Mutants of a 64-residue minibinder against the AP-3 complex subunit sigma

The target was the AP-3 complex subunit sigma from Schizosaccharomyces pombe.

Target sequence: MIYAVFIFNNKGKPRLTKFYTPIDESIQQKLIGDIYAAVSTRPPTACNFLESNLIAGKNRIIYRQYATLYFVFVVDEGESELGILDLIQVFVEALDRCFNNVCELDLVFKFQEIHAILAEVVSGGLVLETNLNEIVLAAQNQMPKTKRSNAMPFSNTLSSFATRF

Starting binder: MLKVKYKGDGEFLVILGDNEFFYADKEEFEEVLKQNRDQLLEYEEEDEIGYFIYDKEKEEWREI

Here is the predicted structure of the unmutated complex.
Amino acid sequence: MIYAVFIFNNKGKPRLTKFYTPIDESIQQKLIGDIYAAVSTRPPTACNFLESNLIAGKNRIIYRQYATLYFVFVVDEGESELGILDLIQVFVEALDRCFNNVCELDLVFKFQEIHAILAEVVSGGLVLETNLNEIVLAAQNQMPKTKRSNAMPFSNTLSSFATRF
Amino acid sequence: MLKVKYKGDGEFLVILGDNEFFYADKEEFEEVLKQNRDQLLEYEEEDEIGYFIYDKEKEEWREI
């Protein structure tokens, strides 16, 4: 079972977070920080998985780094480490096919599409599809049709609201 | 519906559904709002929740 999927930037900022098991909201922020620390402090020569008990007791953190991004899957003992490493590669290739040279800011500004692609790969903590062409086709059929707006949006009201924060 | 929770220190938690989310800074949050004007916004800060819609005529988010 896949317990969670994360994408972090090199500053530890979560760009995608999905939990497939119930996690108390009060501990999520600390848990995310601990997972990033476990992955980001490893030397480049270390293997791409480690044992953990951060989620649901005994688990494995399996990750790959692509440029400045860490792709992290937290799984139980029933998942193959090599199988998950291959799945991460498939997921990254699906993102790249859908966005033509996907970048970090696409994860934020196209977040609905990114999560739609993940939903074609993993459903309910189970691997749904591993064929890249099937993933891309299914994700593109499910994506909302959104365009970047040319309207200048931050009204003085919303700007005042956002300034409070 | 777009759900957003302010986490402090200029960080915004954008919630997409059950256990799906990402973090954004102020500039990124502003762009997320710009791209999602057709949705109801639920905004939470310090355990207070407000609901907002985008008024296309006034070009602003308005609390309901």

All structures and outcomes described here were computed, and none was checked by experiment.

The first mutant combined N19Y and E31M. Binder loop residue N19 had paired backbones with target F19 and rested against it, while E31, in the binder's helix, had touched target F109. The prediction put the pair about level with the start, which remained the running best. Both positions kept their contacts, and Y19 also reached target P22 and I23 in a shifted pose, without evident net benefit.

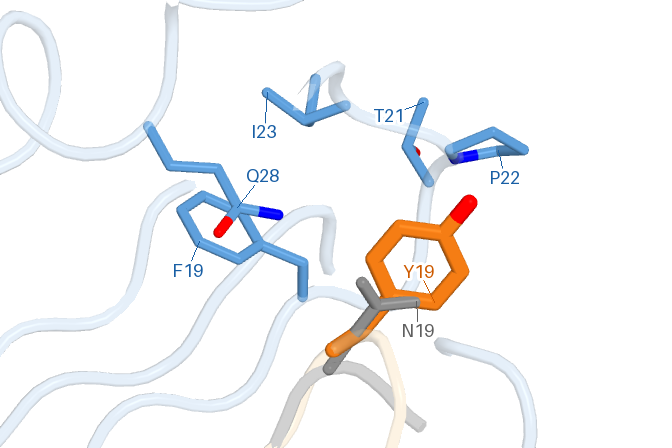
N19Y near target F19, P22 and I23, with the old side chain gray, the new one orange and target residues blue. Each close-up shows one of several predicted models, with close polar atoms joined by dashes; the discussion ignores those that don't recur across predictions.

D25Q removed a negative charge from the binder's third strand, where D25 had only grazed target K13. It came out far behind, with no reliably predicted complex. So slight a contact did not explain the loss, although attraction to the nearby lysine may have mattered.

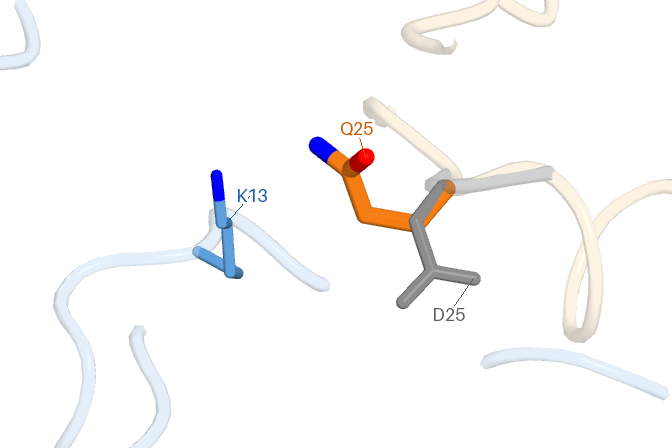
D25Q near target K13, with the old binder superimposed on the new pose.

E31R reversed the charge of the helix residue lying against target F109. This mutant fell behind in the prediction and could not be placed with confidence. The old contact offered no clear reason.

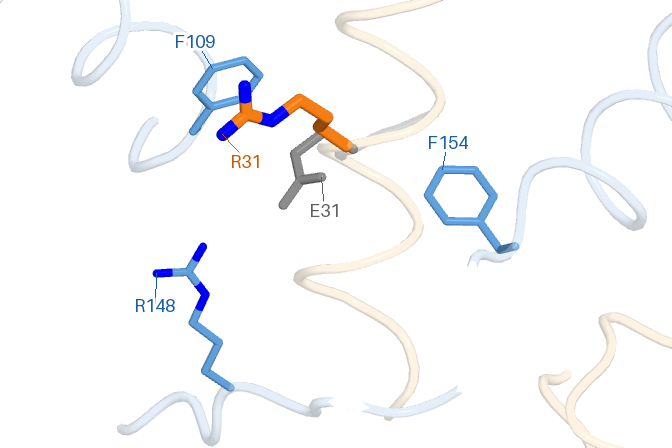
E31R near target F109, R148 and F154.

E11Q and E20S each removed a strand charge. Binder E11 had made no lasting contact, whereas E20 had formed a salt bridge with target K18 and a hydrogen bond with target H115. The pair came out behind, and its pose was uncertain. Loss of the E20 interactions was a plausible cause, but neither mutation was tested alone.

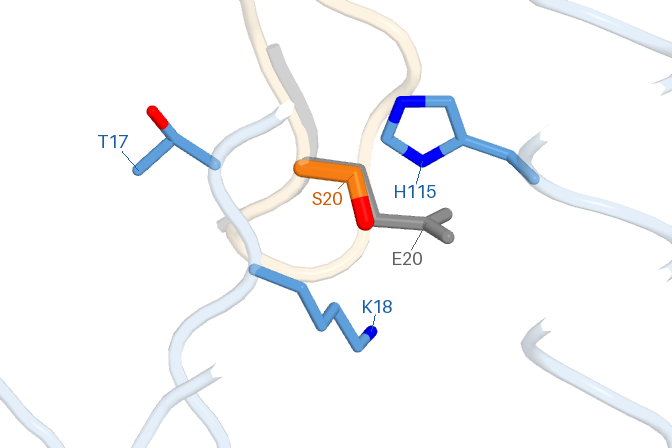
E20S near target T17, K18 and H115.

N19L and E45I introduced two hydrophobic side chains. Binder N19 had paired with target F19, and E45, on the fourth strand, had formed a salt bridge with target R164. The prediction placed this mutant behind the start and gave no dependable pose. Isoleucine could not have kept the salt bridge, though either mutation might have been responsible.

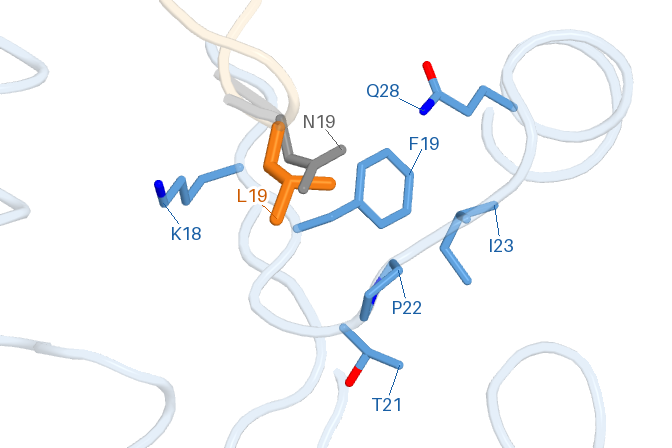
N19L near target F19, P22, I23 and Q28.

Y6Q replaced a first-strand ring that had leaned on target F165, and N19M changed the loop residue beside target F19. Together they came out behind, with the binder's placement unresolved. Losing the aromatic contact may have contributed, but its effect could not be separated from that of the methionine.

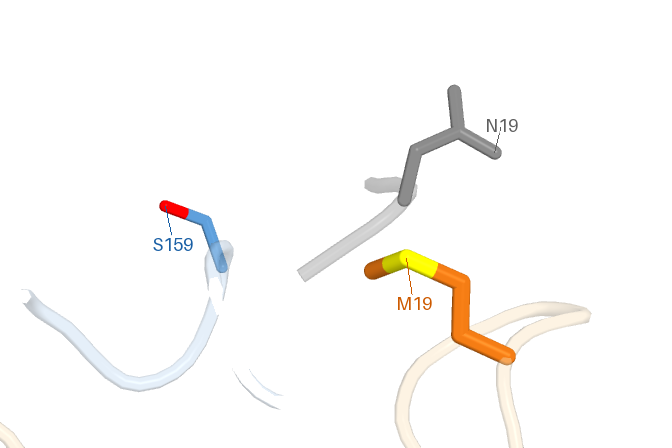
N19M and target S159, with the old binder superimposed on the new pose.

K34R and Q35L altered neighboring helix residues that had touched target S149 and F109, respectively. This mutant came out far ahead in the prediction and became the running best. Binder R34 had no consistent partner, while L35 lay against target F109. Elsewhere, binder N19 gained a hydrogen bond to target Q28, and binder E28 met target L105 while losing its contacts with target K13 and V108. Leucine probably suited the phenylalanine ring better than polar glutamine had, although the gain could be assigned only to the pair.

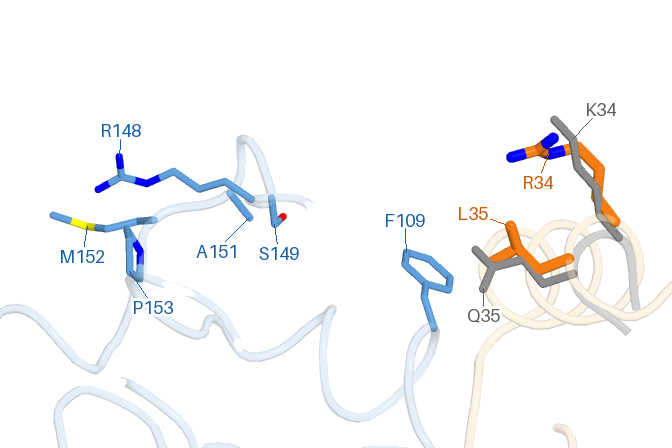
K34R and Q35L near target F109, S149, A151 and M152.

E20W put a large ring in place of the third-strand glutamate that had bonded with target K18 and H115. The result was roughly a tie, and the mutation was not kept. In a shifted pose, W20 contacted target L16, K18, I114, H115 and L118, and binder D18 took up a salt bridge with target K18. These interactions may have compensated for the missing glutamate in a way the small serine could not.

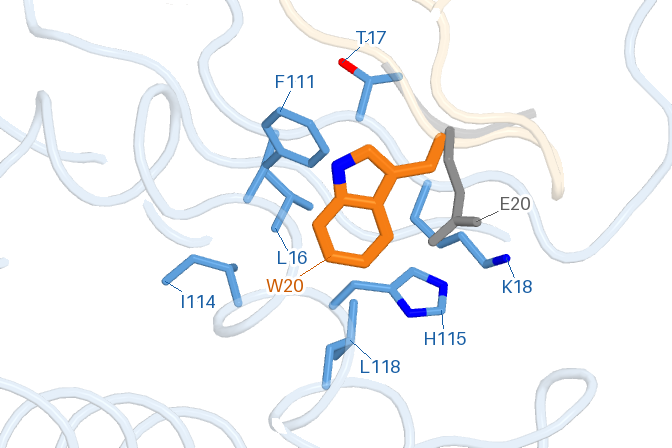
E20W near target L16, K18, I114, H115 and L118.

N19G was combined with F21Y. Besides its backbone pairing, binder N19 had touched target F19 and hydrogen-bonded to target Q28. Binder F21, on the third strand, had paired backbones with target T17 and nestled against target T17, F19 and I32. The prediction put this mutant ahead, and both mutations were carried forward. G19 retained only the backbone bond, while Y21 stayed against target T17 and I32 and added hydrogen bonds to target Q28 and Q29. The hydroxyl appeared to suit this partly polar site, and glycine may have eased the turn, but their contributions were not isolated.

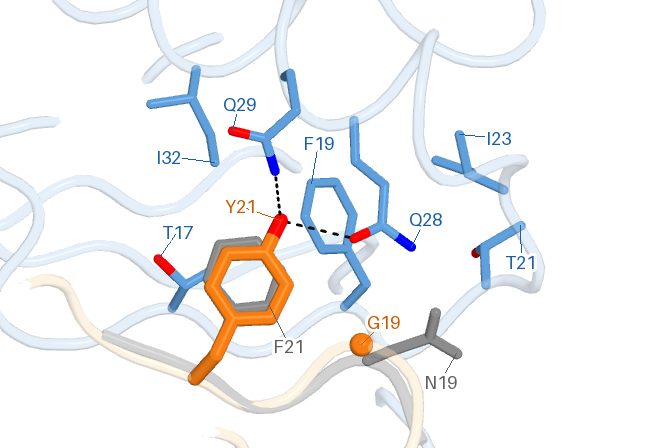
F21Y and N19G near target T17, F19, Q28, Q29 and I32.

G19N restored asparagine where glycine had made only a backbone bond to target F19, and Q39M changed a loop residue that had brushed target Q112. The pair came out behind the running best. N19 recovered its contacts with target F19 and Q28, while M39 only skimmed target Q112 and K145. The contacts did not account for the decline, which might have reflected a loop preference for glycine or a poorly buried methionine.

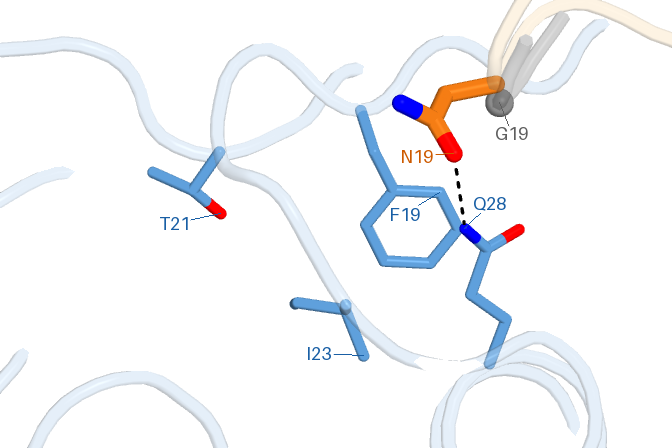
G19N near target F19 and Q28.

G19Y was paired with Y23D. Binder G19 had bonded to the backbone of target F19. On the third strand, Y23 had lain against target K13 and P14, made backbone hydrogen bonds with target P14 and R15, and hydrogen-bonded to target Q29. This combination trailed in the prediction. The backbone bonds survived and Y19 touched target F19 and P22, but neither D23 nor binder Y21 bonded to target Q29. Those losses, or the removal of glycine, could have been the cause.

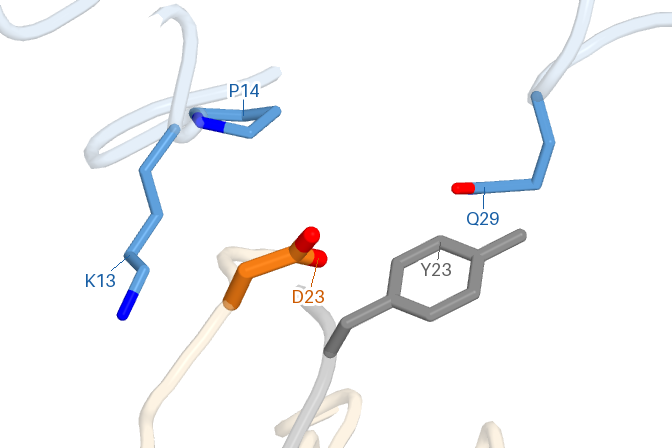
Y23D near target K13, P14 and Q29.

R34Y replaced a helix arginine that had scarcely reached target A151. It came out slightly ahead and became the running best. Y34 settled against target A151 and M152, nonpolar residues that probably suited a ring better than a charged side chain. Binder Y43 and F52 also gained contact with target F165, as did binder W61 with target F161.

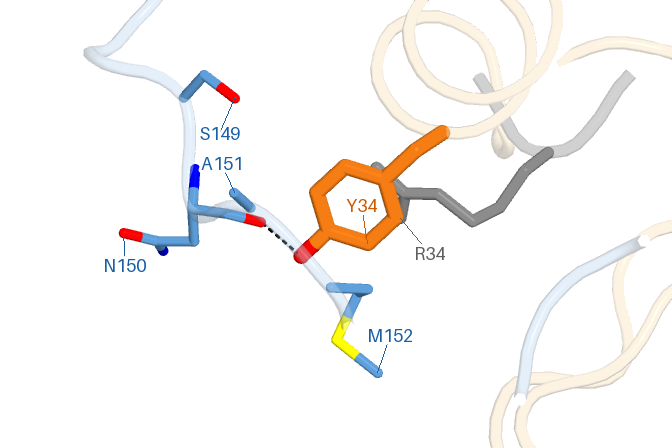
R34Y near target A151 and M152.

E31R was then tried on this new background, where E31 still touched target F109. The prediction was essentially unchanged, so glutamate stayed. R31 contacted target F109 and M152, while binder N36 lost its hydrogen bond to target Q112. Since the same mutation had set back the starting design, its effect seemed to depend on the surrounding residues.

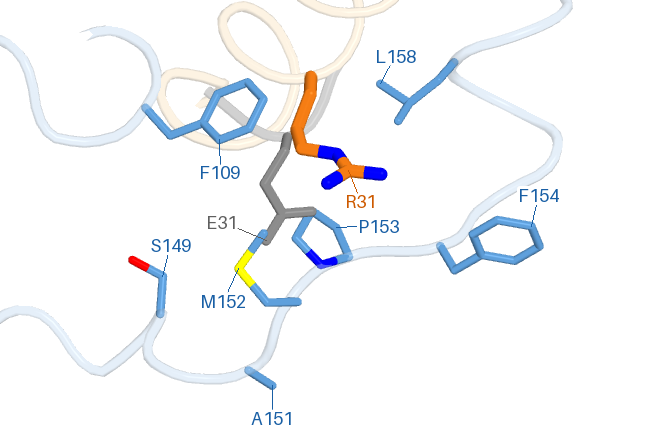
E31R near target F109, M152 and F154.

G19Y and Y21F changed the glycine paired with target F19 and the tyrosine that had touched target T17 and I32 and hydrogen-bonded to target Q28. The mutant came out behind. Y19 lay against target F19, P22 and I23, and F21 kept its backbone pairing and ring contacts but had no hydroxyl to offer target Q28. The result suggested that extra packing here was no substitute for G19 and Y21 together.

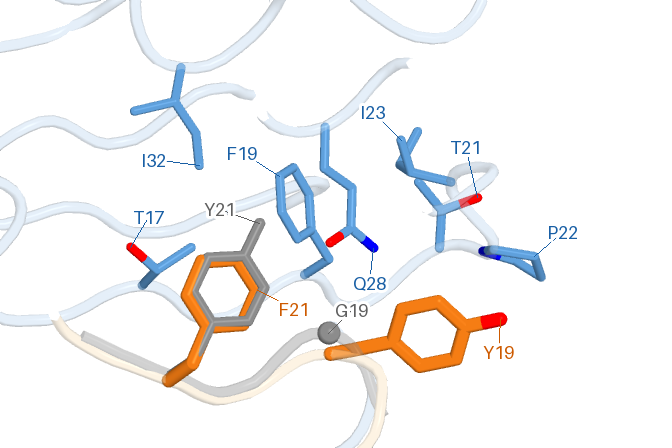
Y21F and G19Y near target T17, F19, P22, I23, Q28 and I32.

Y34E exchanged the helix ring resting on target A151 and M152 for an acidic side chain. The prediction placed it behind the running best. E34 made only glancing contact with target A151, M152, T157 and L158, and other interactions lapsed, including the salt bridge from binder K5 to target E25. A carboxylate was probably a poor match for this largely nonpolar patch.

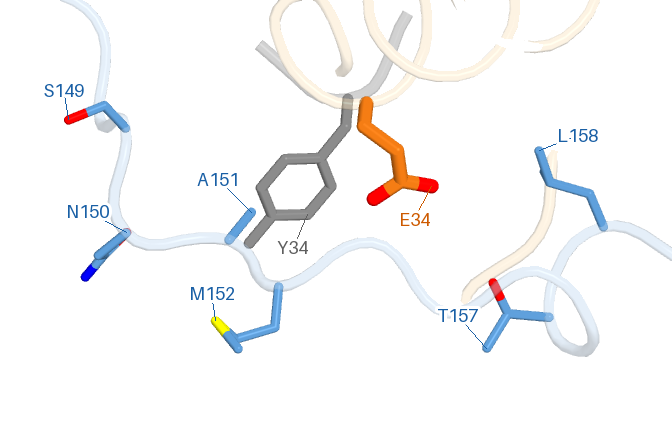
Y34E near target A151, M152, T157 and L158.

K5R and E31R placed arginine at two binder positions: first-strand K5 had formed a salt bridge with target E25, and helix residue E31 had touched target F109. The pair finished about even with the running best and was not adopted. R5 preserved the salt bridge, as might be expected with the charge conserved, and R31 again reached target F109 and M152 without apparent advantage.

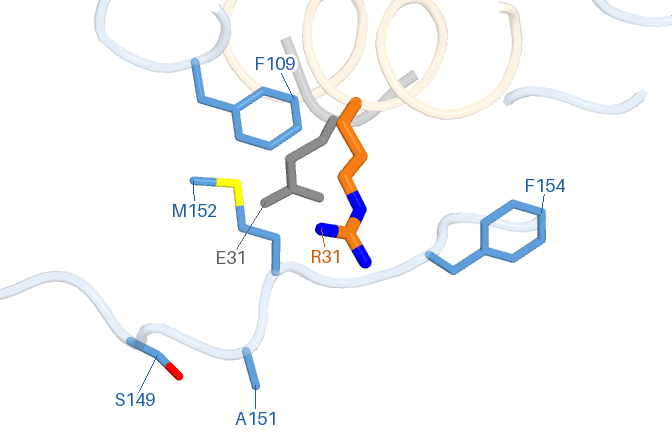
E31R near target F109, A151 and M152.

The best design overall was the one produced by R34Y. It carried N19G, F21Y, K34Y and Q35L relative to the start, came out far ahead of it, and had a confidently predicted interface.

Final binder: MLKVKYKGDGEFLVILGDGEYFYADKEEFEEVLYLNRDQLLEYEEEDEIGYFIYDKEKEEWREI

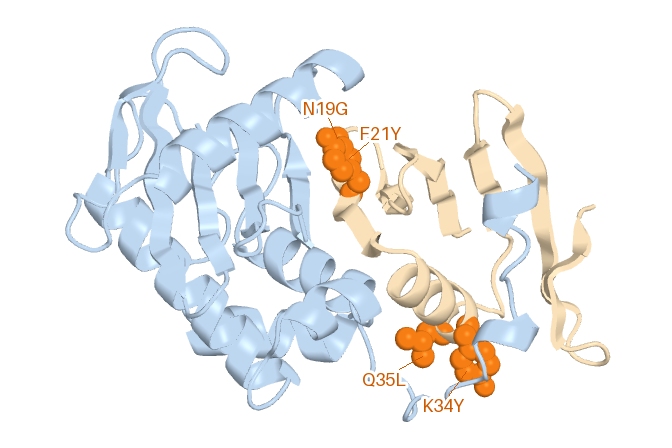
The final complex, with the target pale blue, the binder pale orange and side chains that differ from the start as orange spheres.

Taken together, the predictions favored a binder whose residues 19, 21 and 23 paired backbones with target F19, T17 and P14. Along this stretch they preferred glycine at 19 together with tyrosine at 21, whose ring met target I32 and whose hydroxyl could reach target Q28. Position 20 accepted glutamate or tryptophan against target K18 and H115, and aromatic F22, never varied, covered target V108 and F111. In the helix, the favored designs set leucine at 35 against target F109 and, by a slight margin, tyrosine at 34 against target A151 and M152. Lysine or arginine at 5 served target E25.

The predictions argued against glutamine at binder position 25 and glutamate at 34, and arginine at 31 was at best neutral. With less certainty, because these mutations came in pairs, they also disfavored replacing binder G19, shrinking E20 to serine, removing the Y21 hydroxyl, and giving up Y6, Y23 or E45.